The target was a bacterial cytoplasmic protein.

Target sequence: MNEAEQINFTVDRGNLYREESITDLKVASIRKMVPVTENGEEDPSRTPMFLGHTQIITPQGPLPLQARLMANNLQEAMDAFPGAMEQEMAKMIEQIRKMQEEEQKKQRDDSRIIVPGR

Starting binder sequence: SPRRRRLEARLQEAKNGMRHARFQMGFLRRYMAKNGPKNRDAVEALLAFAQRAYDRNAREAREVERQL

Modelled complex:
Amino acid sequence: MNEAEQINFTVDRGNLYREESITDLKVASIRKMVPVTENGEEDPSRTPMFLGHTQIITPQGPLPLQARLMANNLQEAMDAFPGAMEQEMAKMIEQIRKMQEEEQKKQRDDSRIIVPGR
Amino acid sequence: SPRRRRLEARLQEAKNGMRHARFQMGFLRRYMAKNGPKNRDAVEALLAFAQRAYDRNAREAREVERQL
Repeated sequence: MNEAEQINFTVDRGNLYREESITDLKVASIRKMVPVTENGEEDPSRTPMFLGHTQIITPQGPLPLQARLMANNLQEAMDAFPGAMEQEMAKMIEQIRKMQEEEQKKQRDDSRIIVPGR
Repeated sequence: SPRRRRLEARLQEAKNGMRHARFQMGFLRRYMAKNGPKNRDAVEALLAFAQRAYDRNAREAREVERQL
């Protein structure tokens, strides 16, 4: 991927999807991505995709968890949802731990630095 | 009545909040059971926060129910 990314607002007409959002209004939000042609007709040559979404409660506020659900239909997507979100939550926990370790390291390094009187 | 409908909406929101917090606590306890001391401080902090969120919503639910 090019590191000097240019903002490109051109629509990729070969990669269009219709999004259908399905939620239990509590824990789960599942987005079904139905492939469509540039005319908006369903495109049977491509396979629908499912994305799961929820959020985790943290002291800094709600944080989104999102993952691709390996599913061919909504029932399979619902079955896959708990495991996928648990995997994303485990990744989030590891990231929080690494951030806490980096913060503690910065505090120790800062305490060893004698700042001239200003 | 509009008042009753507003109270019922608050109750539903509080119950949803309790369910969400309980889900998160359940996962975190399962994570600790599987991983032992790994990430313990972070997990305990998230557990404590989720517990407080649960308790806050439980208090709200009880308050609304008294008014219904």

All structures and outcomes described here are computational predictions, and none was confirmed by experiment.

## Round 1: Q24V

The substitution Q24V, in the binder's first helix, was predicted to be deleterious. Q24 had rested against target I56 and I57 and hydrogen-bonded to the I57 backbone, a bond that a valine side chain cannot make. The variant could not be placed reliably on the target, so this explanation is tentative. The starting sequence remained the working design.

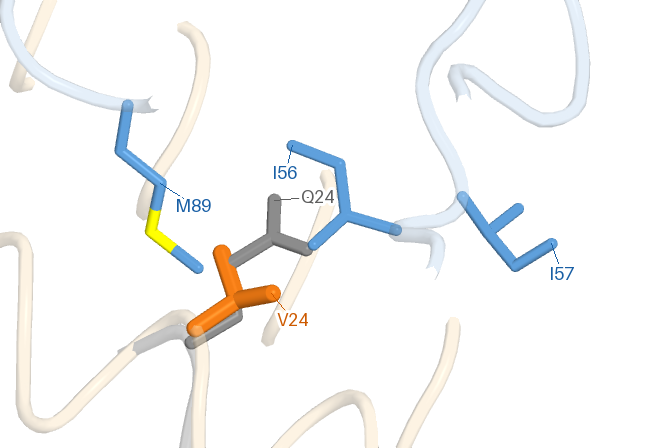
Q24V beside target I56, I57 and M89, with the old side chain in gray, the new one in orange and target residues in blue. Throughout, dashed lines are the polar contacts of just the one model drawn; the text counts only contacts that most of the models share.

## Round 2: F27M

Predicted binding was improved by F27M, also in the first helix. Methionine kept the phenylalanine's contacts with target E86 and M89 and also reached M85, perhaps because a flexible chain fits this helical surface better than a rigid ring. Elsewhere, binder N16 engaged target L25 and K26, while binder Q24 lost its packing against I57. The variant became the working design.

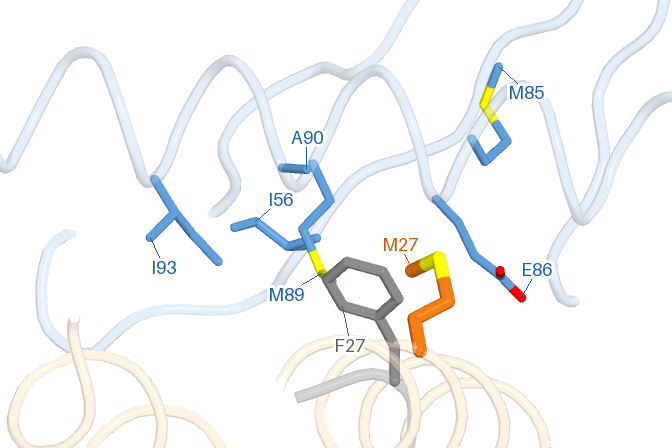
F27M with target I56, M85, E86, M89, A90 and I93.

## Round 3: N16K

N16K left predicted binding unchanged and was not retained. In the first helix, N16 had hydrogen-bonded to the backbone of target L25 and lain against K26, whereas lysine only grazed these loop residues. Either the asparagine contributed little, or a new contact between binder F23 and target T54 offset the loss.

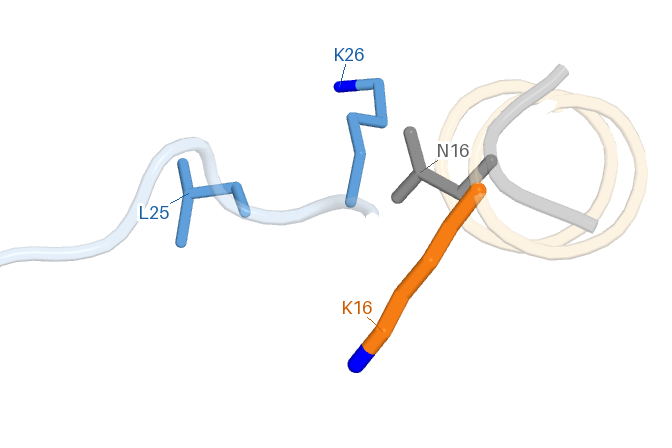
N16K beside target L25 and K26.

## Round 4: F23Q

With F23Q in the first helix, the binder was predicted to bind worse than the working design. Glutamine still met target V27, but its polar amide is probably a poorer partner for valine than a phenyl ring. Binder N16 also lost its contacts with target L25 and K26, and binder M27 no longer reached M85. F23 was kept.

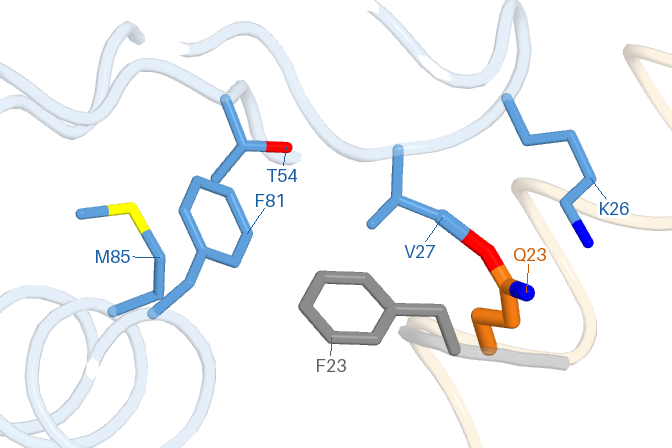
F23Q among target K26, V27, T54, F81 and M85.

## Round 5: F23L

F23L was predicted to destabilize the complex and was set aside. Leucine preserved the contact with target V27, yet binder N16 and M27 lost the same contacts as in the previous round. Because both a polar and an aliphatic replacement fell short, the size or shape of the ring seemed to matter beyond hydrophobicity alone.

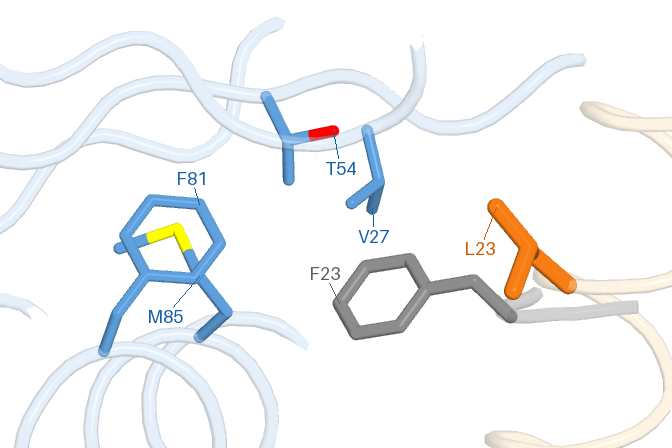
F23L among target V27, T54, F81 and M85.

## Round 6: F49Y

In the binder's second helix, F49Y was predicted to be neutral. Tyrosine covered target I57, T58 and P59 as phenylalanine had, and its hydroxyl gained no hydrogen bond to the target. Binder N16 lost its contact with target K26 at no evident cost. The working design kept F49.

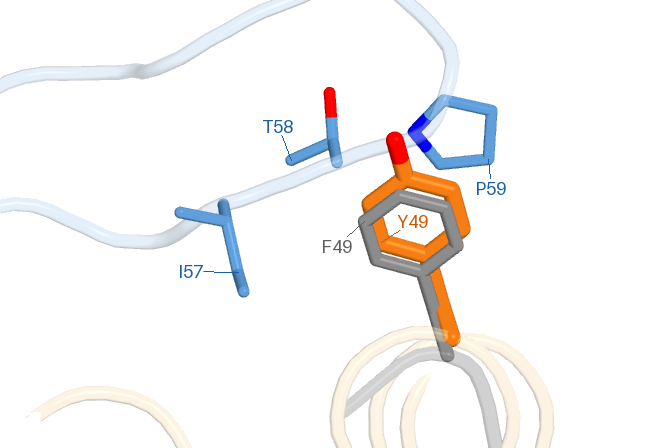
F49Y against target I57, T58 and P59.

## Round 7: R30D

R30D made the design less likely to bind, by the model. From the first helix, R30 had lain against target E86 and formed a salt bridge with it. Aspartate instead put a negative charge near that glutamate, which probably caused repulsion. A new salt bridge from binder K34 to E86 was apparently not enough to compensate, and R30 stayed.

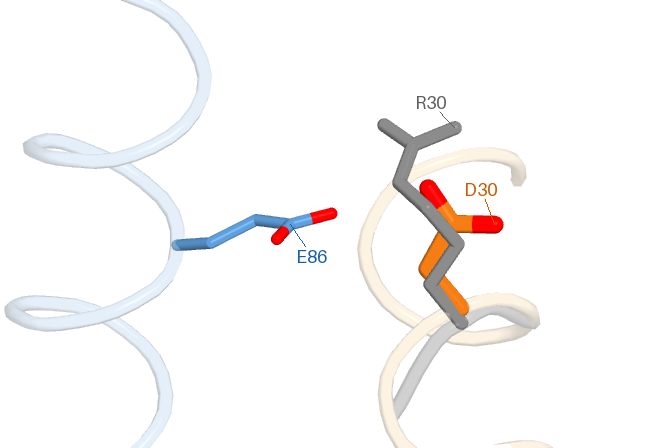
R30D opposite target E86.

## Round 8: A42I

The second-helix substitution A42I was predicted to be strongly beneficial. Alanine had made no consistent contact with the target, whereas isoleucine reached I96, R97 and Q100 on a target helix. The larger, branched side chain probably filled unused space, burying surface against I96 and the nonpolar portions of the other two residues. It was carried into the working design.

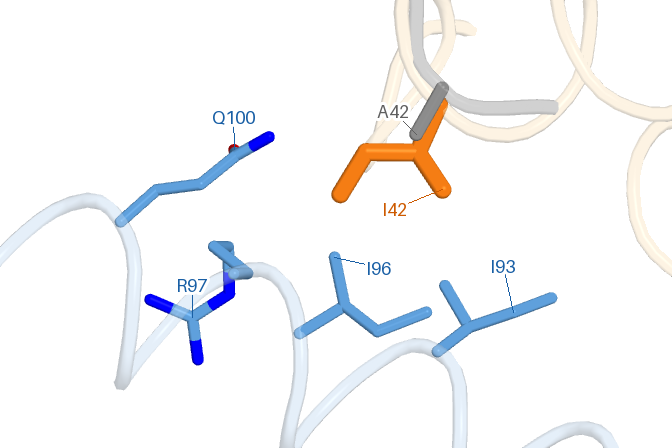
A42I with target I93, I96, R97 and Q100.

## Round 9: R19A

The R19A variant was predicted to bind better and became the working design. In the first helix, R19 had touched target K26, bringing two positive charges close together. Alanine kept the contact without the charge, so relief of electrostatic repulsion is the likeliest explanation.

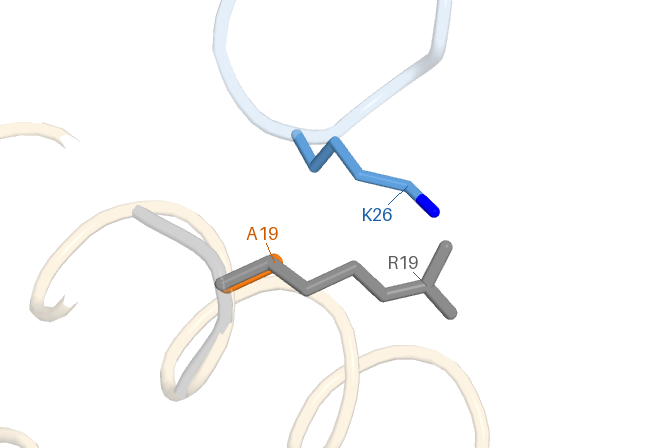
R19A beside target K26.

## Round 10: A19D

At the same position, A19D had no appreciable effect on predicted binding. Aspartate added a salt bridge to target K26, and binder F23 gained contact with target T54. The cost of stripping water from the charged groups may have cancelled their attraction. Removing the arginine thus seemed to matter more than supplying an opposite charge, and A19 was retained.

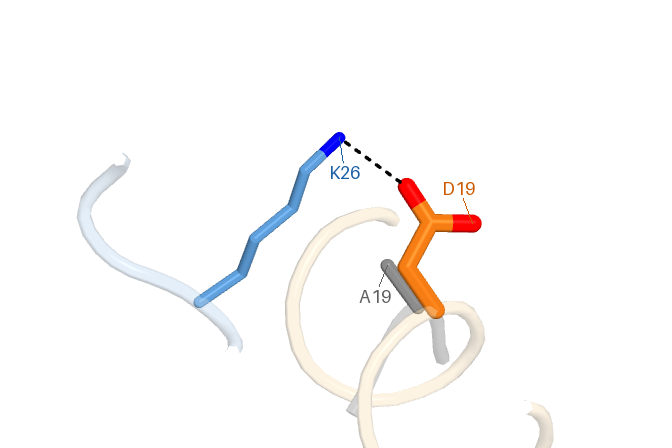
A19D beside target K26.

## Round 11: R30N

R30N was predicted to be neutral. Asparagine stayed in contact with target E86 and replaced the salt bridge with a hydrogen bond. Taken with R30D, this suggested that the position accepts a positive or an uncharged hydrogen-bond donor but disfavors an acid. The working design kept arginine.

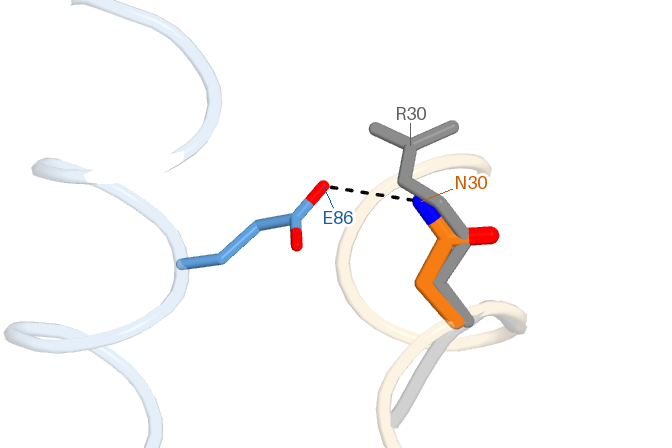
R30N opposite target E86.

## Round 12: F49Y

F49Y, now made in a working design carrying I42 and A19, again left predicted binding unchanged. Either aromatic ring lay across target I57, T58 and P59, and no other contacts shifted. The hydroxyl appeared to offer nothing in either background, and the substitution was not adopted.

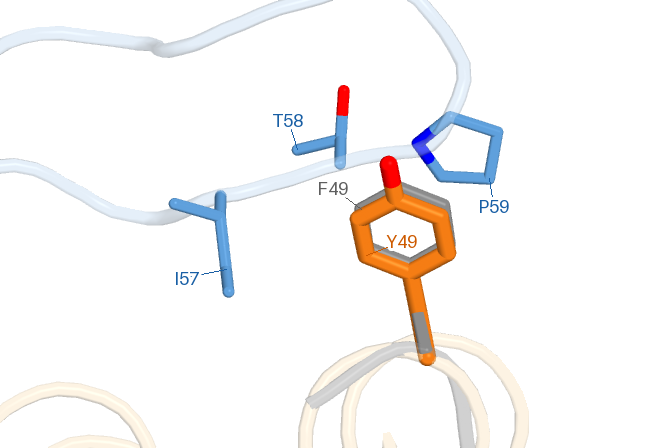
F49Y alongside target I57, T58 and P59.

## Round 13: F49R

By the model, the F49R variant was about as likely to bind as the working design. Arginine maintained contact with target I57 and T58, presumably through its aliphatic stem, but lost P59. Meanwhile binder H20 and Q24 settled against target I57, and binder I42 reached I93, which may have made up the difference. F49 remained.

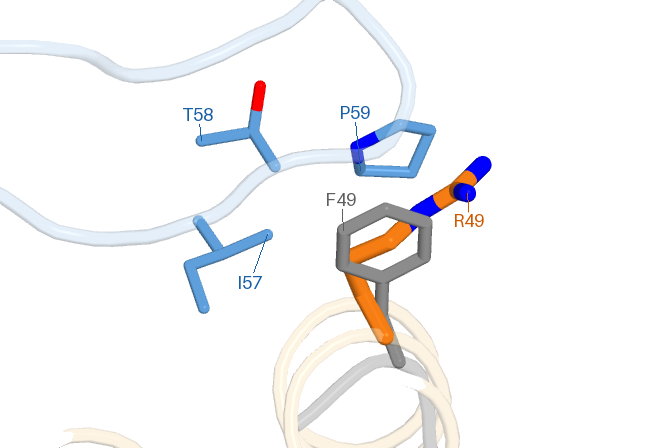
F49R with target I57, T58 and P59.

## Round 14: N16V

N16V was predicted neither to stabilize nor to destabilize the complex. Valine still touched target K26 but gave up the hydrogen bond to the L25 backbone, while binder F23 picked up target T54. As with N16K, that hydrogen bond appeared dispensable. The substitution was not carried forward.

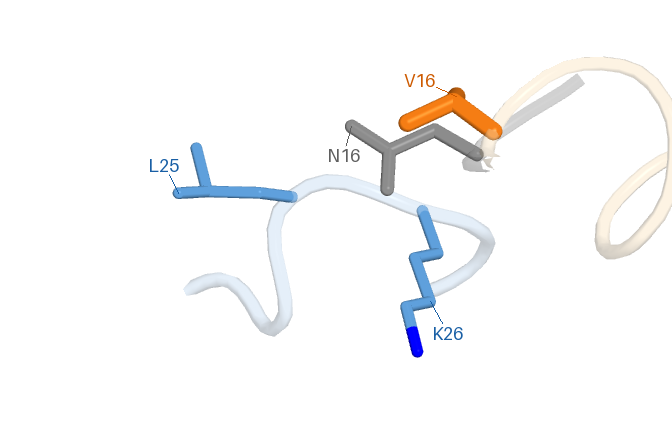
N16V beside target L25 and K26.

## Round 15: A50T

Predicted binding was unaffected by A50T in the second helix. Alanine had only brushed target I57, and threonine made no persistent contact with the target. The position seemed to lie at the margin of the interface, where a small polar group had little to gain or disturb. A50 was kept.

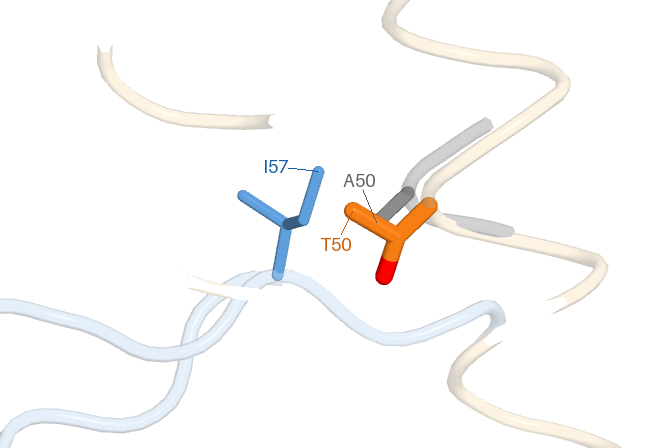
A50T near target I57.

## Round 16: F49G

F49G was predicted to be neutral and was not retained. Removing the ring abolished its packing against target I57, T58 and P59, leaving only a glancing contact with I57. New contacts from binder H20 and Q24 to target I57, and from binder L46 to target I93, may have compensated. Together with the tyrosine and arginine variants, this suggested that F49 mattered less than its contacts implied.

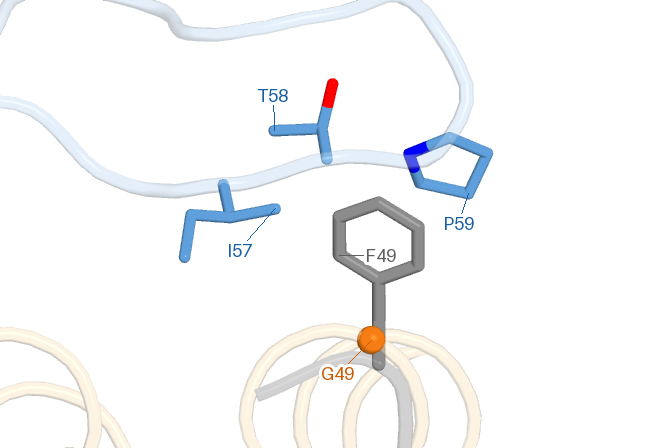
F49G with target I57, T58 and P59.

## Round 17: L28I

With L28I in the first helix, the binder was predicted to bind about as well as before. Both isomers offered a hydrophobic surface to target M89, so the placement of the branch appeared unimportant. An added contact between binder V43 and target I93 brought no clear advantage, and L28 stayed.

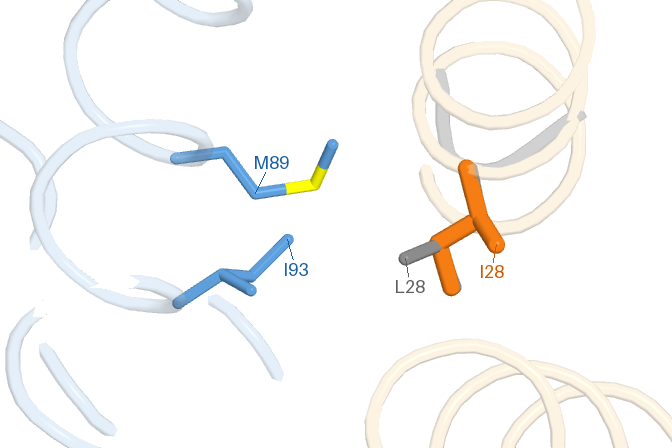
L28I beside target M89 and I93.

## Round 18: K34Y

K34Y, late in the first helix, left predicted binding essentially the same. In the working design K34 formed a salt bridge with target E86, whereas tyrosine found no lasting partner on the target. The bridge may have been redundant because binder R30 already paired with that glutamate. K34 was kept.

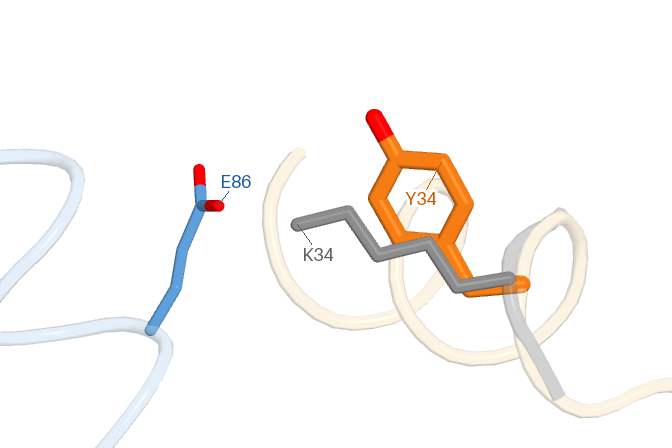
K34Y near target E86.

## Round 19: Q24S

Predicted binding was reduced by Q24S. Like glutamine, serine touched target I56 and hydrogen-bonded to the I57 backbone, so its own contacts did not explain the result. Nearby, binder H20 moved its hydrogen bond from the backbone of target Q55 to that of K26, and binder N16 disengaged from L25 and K26. The shorter side chain may have required the first helix to shift. Q24 was retained.

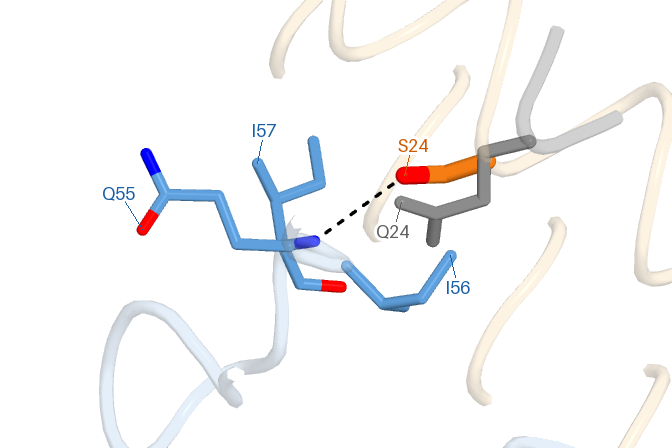
Q24S against target Q55, I56 and I57.

## Final design

The best design combined F27M, A42I and R19A, and was predicted to bind far better than the starting sequence.

Final binder sequence: SPRRRRLEARLQEAKNGMAHARFQMGMLRRYMAKNGPKNRDIVEALLAFAQRAYDRNAREAREVERQL

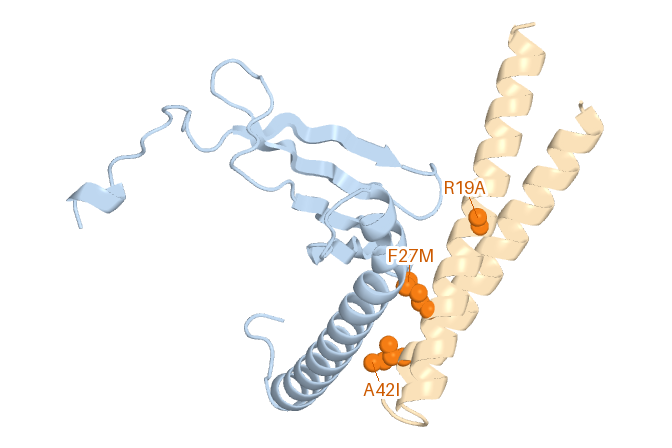
The whole final complex, with the target in pale blue, the binder in pale orange and the substituted side chains A19, M27 and I42 as orange spheres.

## What the predictions favor

In the binder's first helix, the predictions favored phenylalanine at 23 against target V27, and glutamine at 24 to reach the backbone of the target strand at I57. Methionine was preferred to phenylalanine at 27, facing target M85, E86 and M89. The largest gain came in the second helix, from a bulkier hydrophobic residue, isoleucine, at 42 against target I96, R97 and Q100. Binder H20, Y31, K38, N39 and L46 also contacted the target, but their preferences were not tested.

Avoiding like charges appeared more valuable than adding salt bridges. Binder position 19, beside target K26, suited alanine or aspartate, and position 30, beside target E86, suited arginine or asparagine. Binder positions 16, 28, 34, 49 and 50 tolerated every replacement tried. By the model, the choices to avoid were arginine at 19, aspartate at 30, glutamine or leucine in place of the ring at 23, and the shorter valine or serine at 24.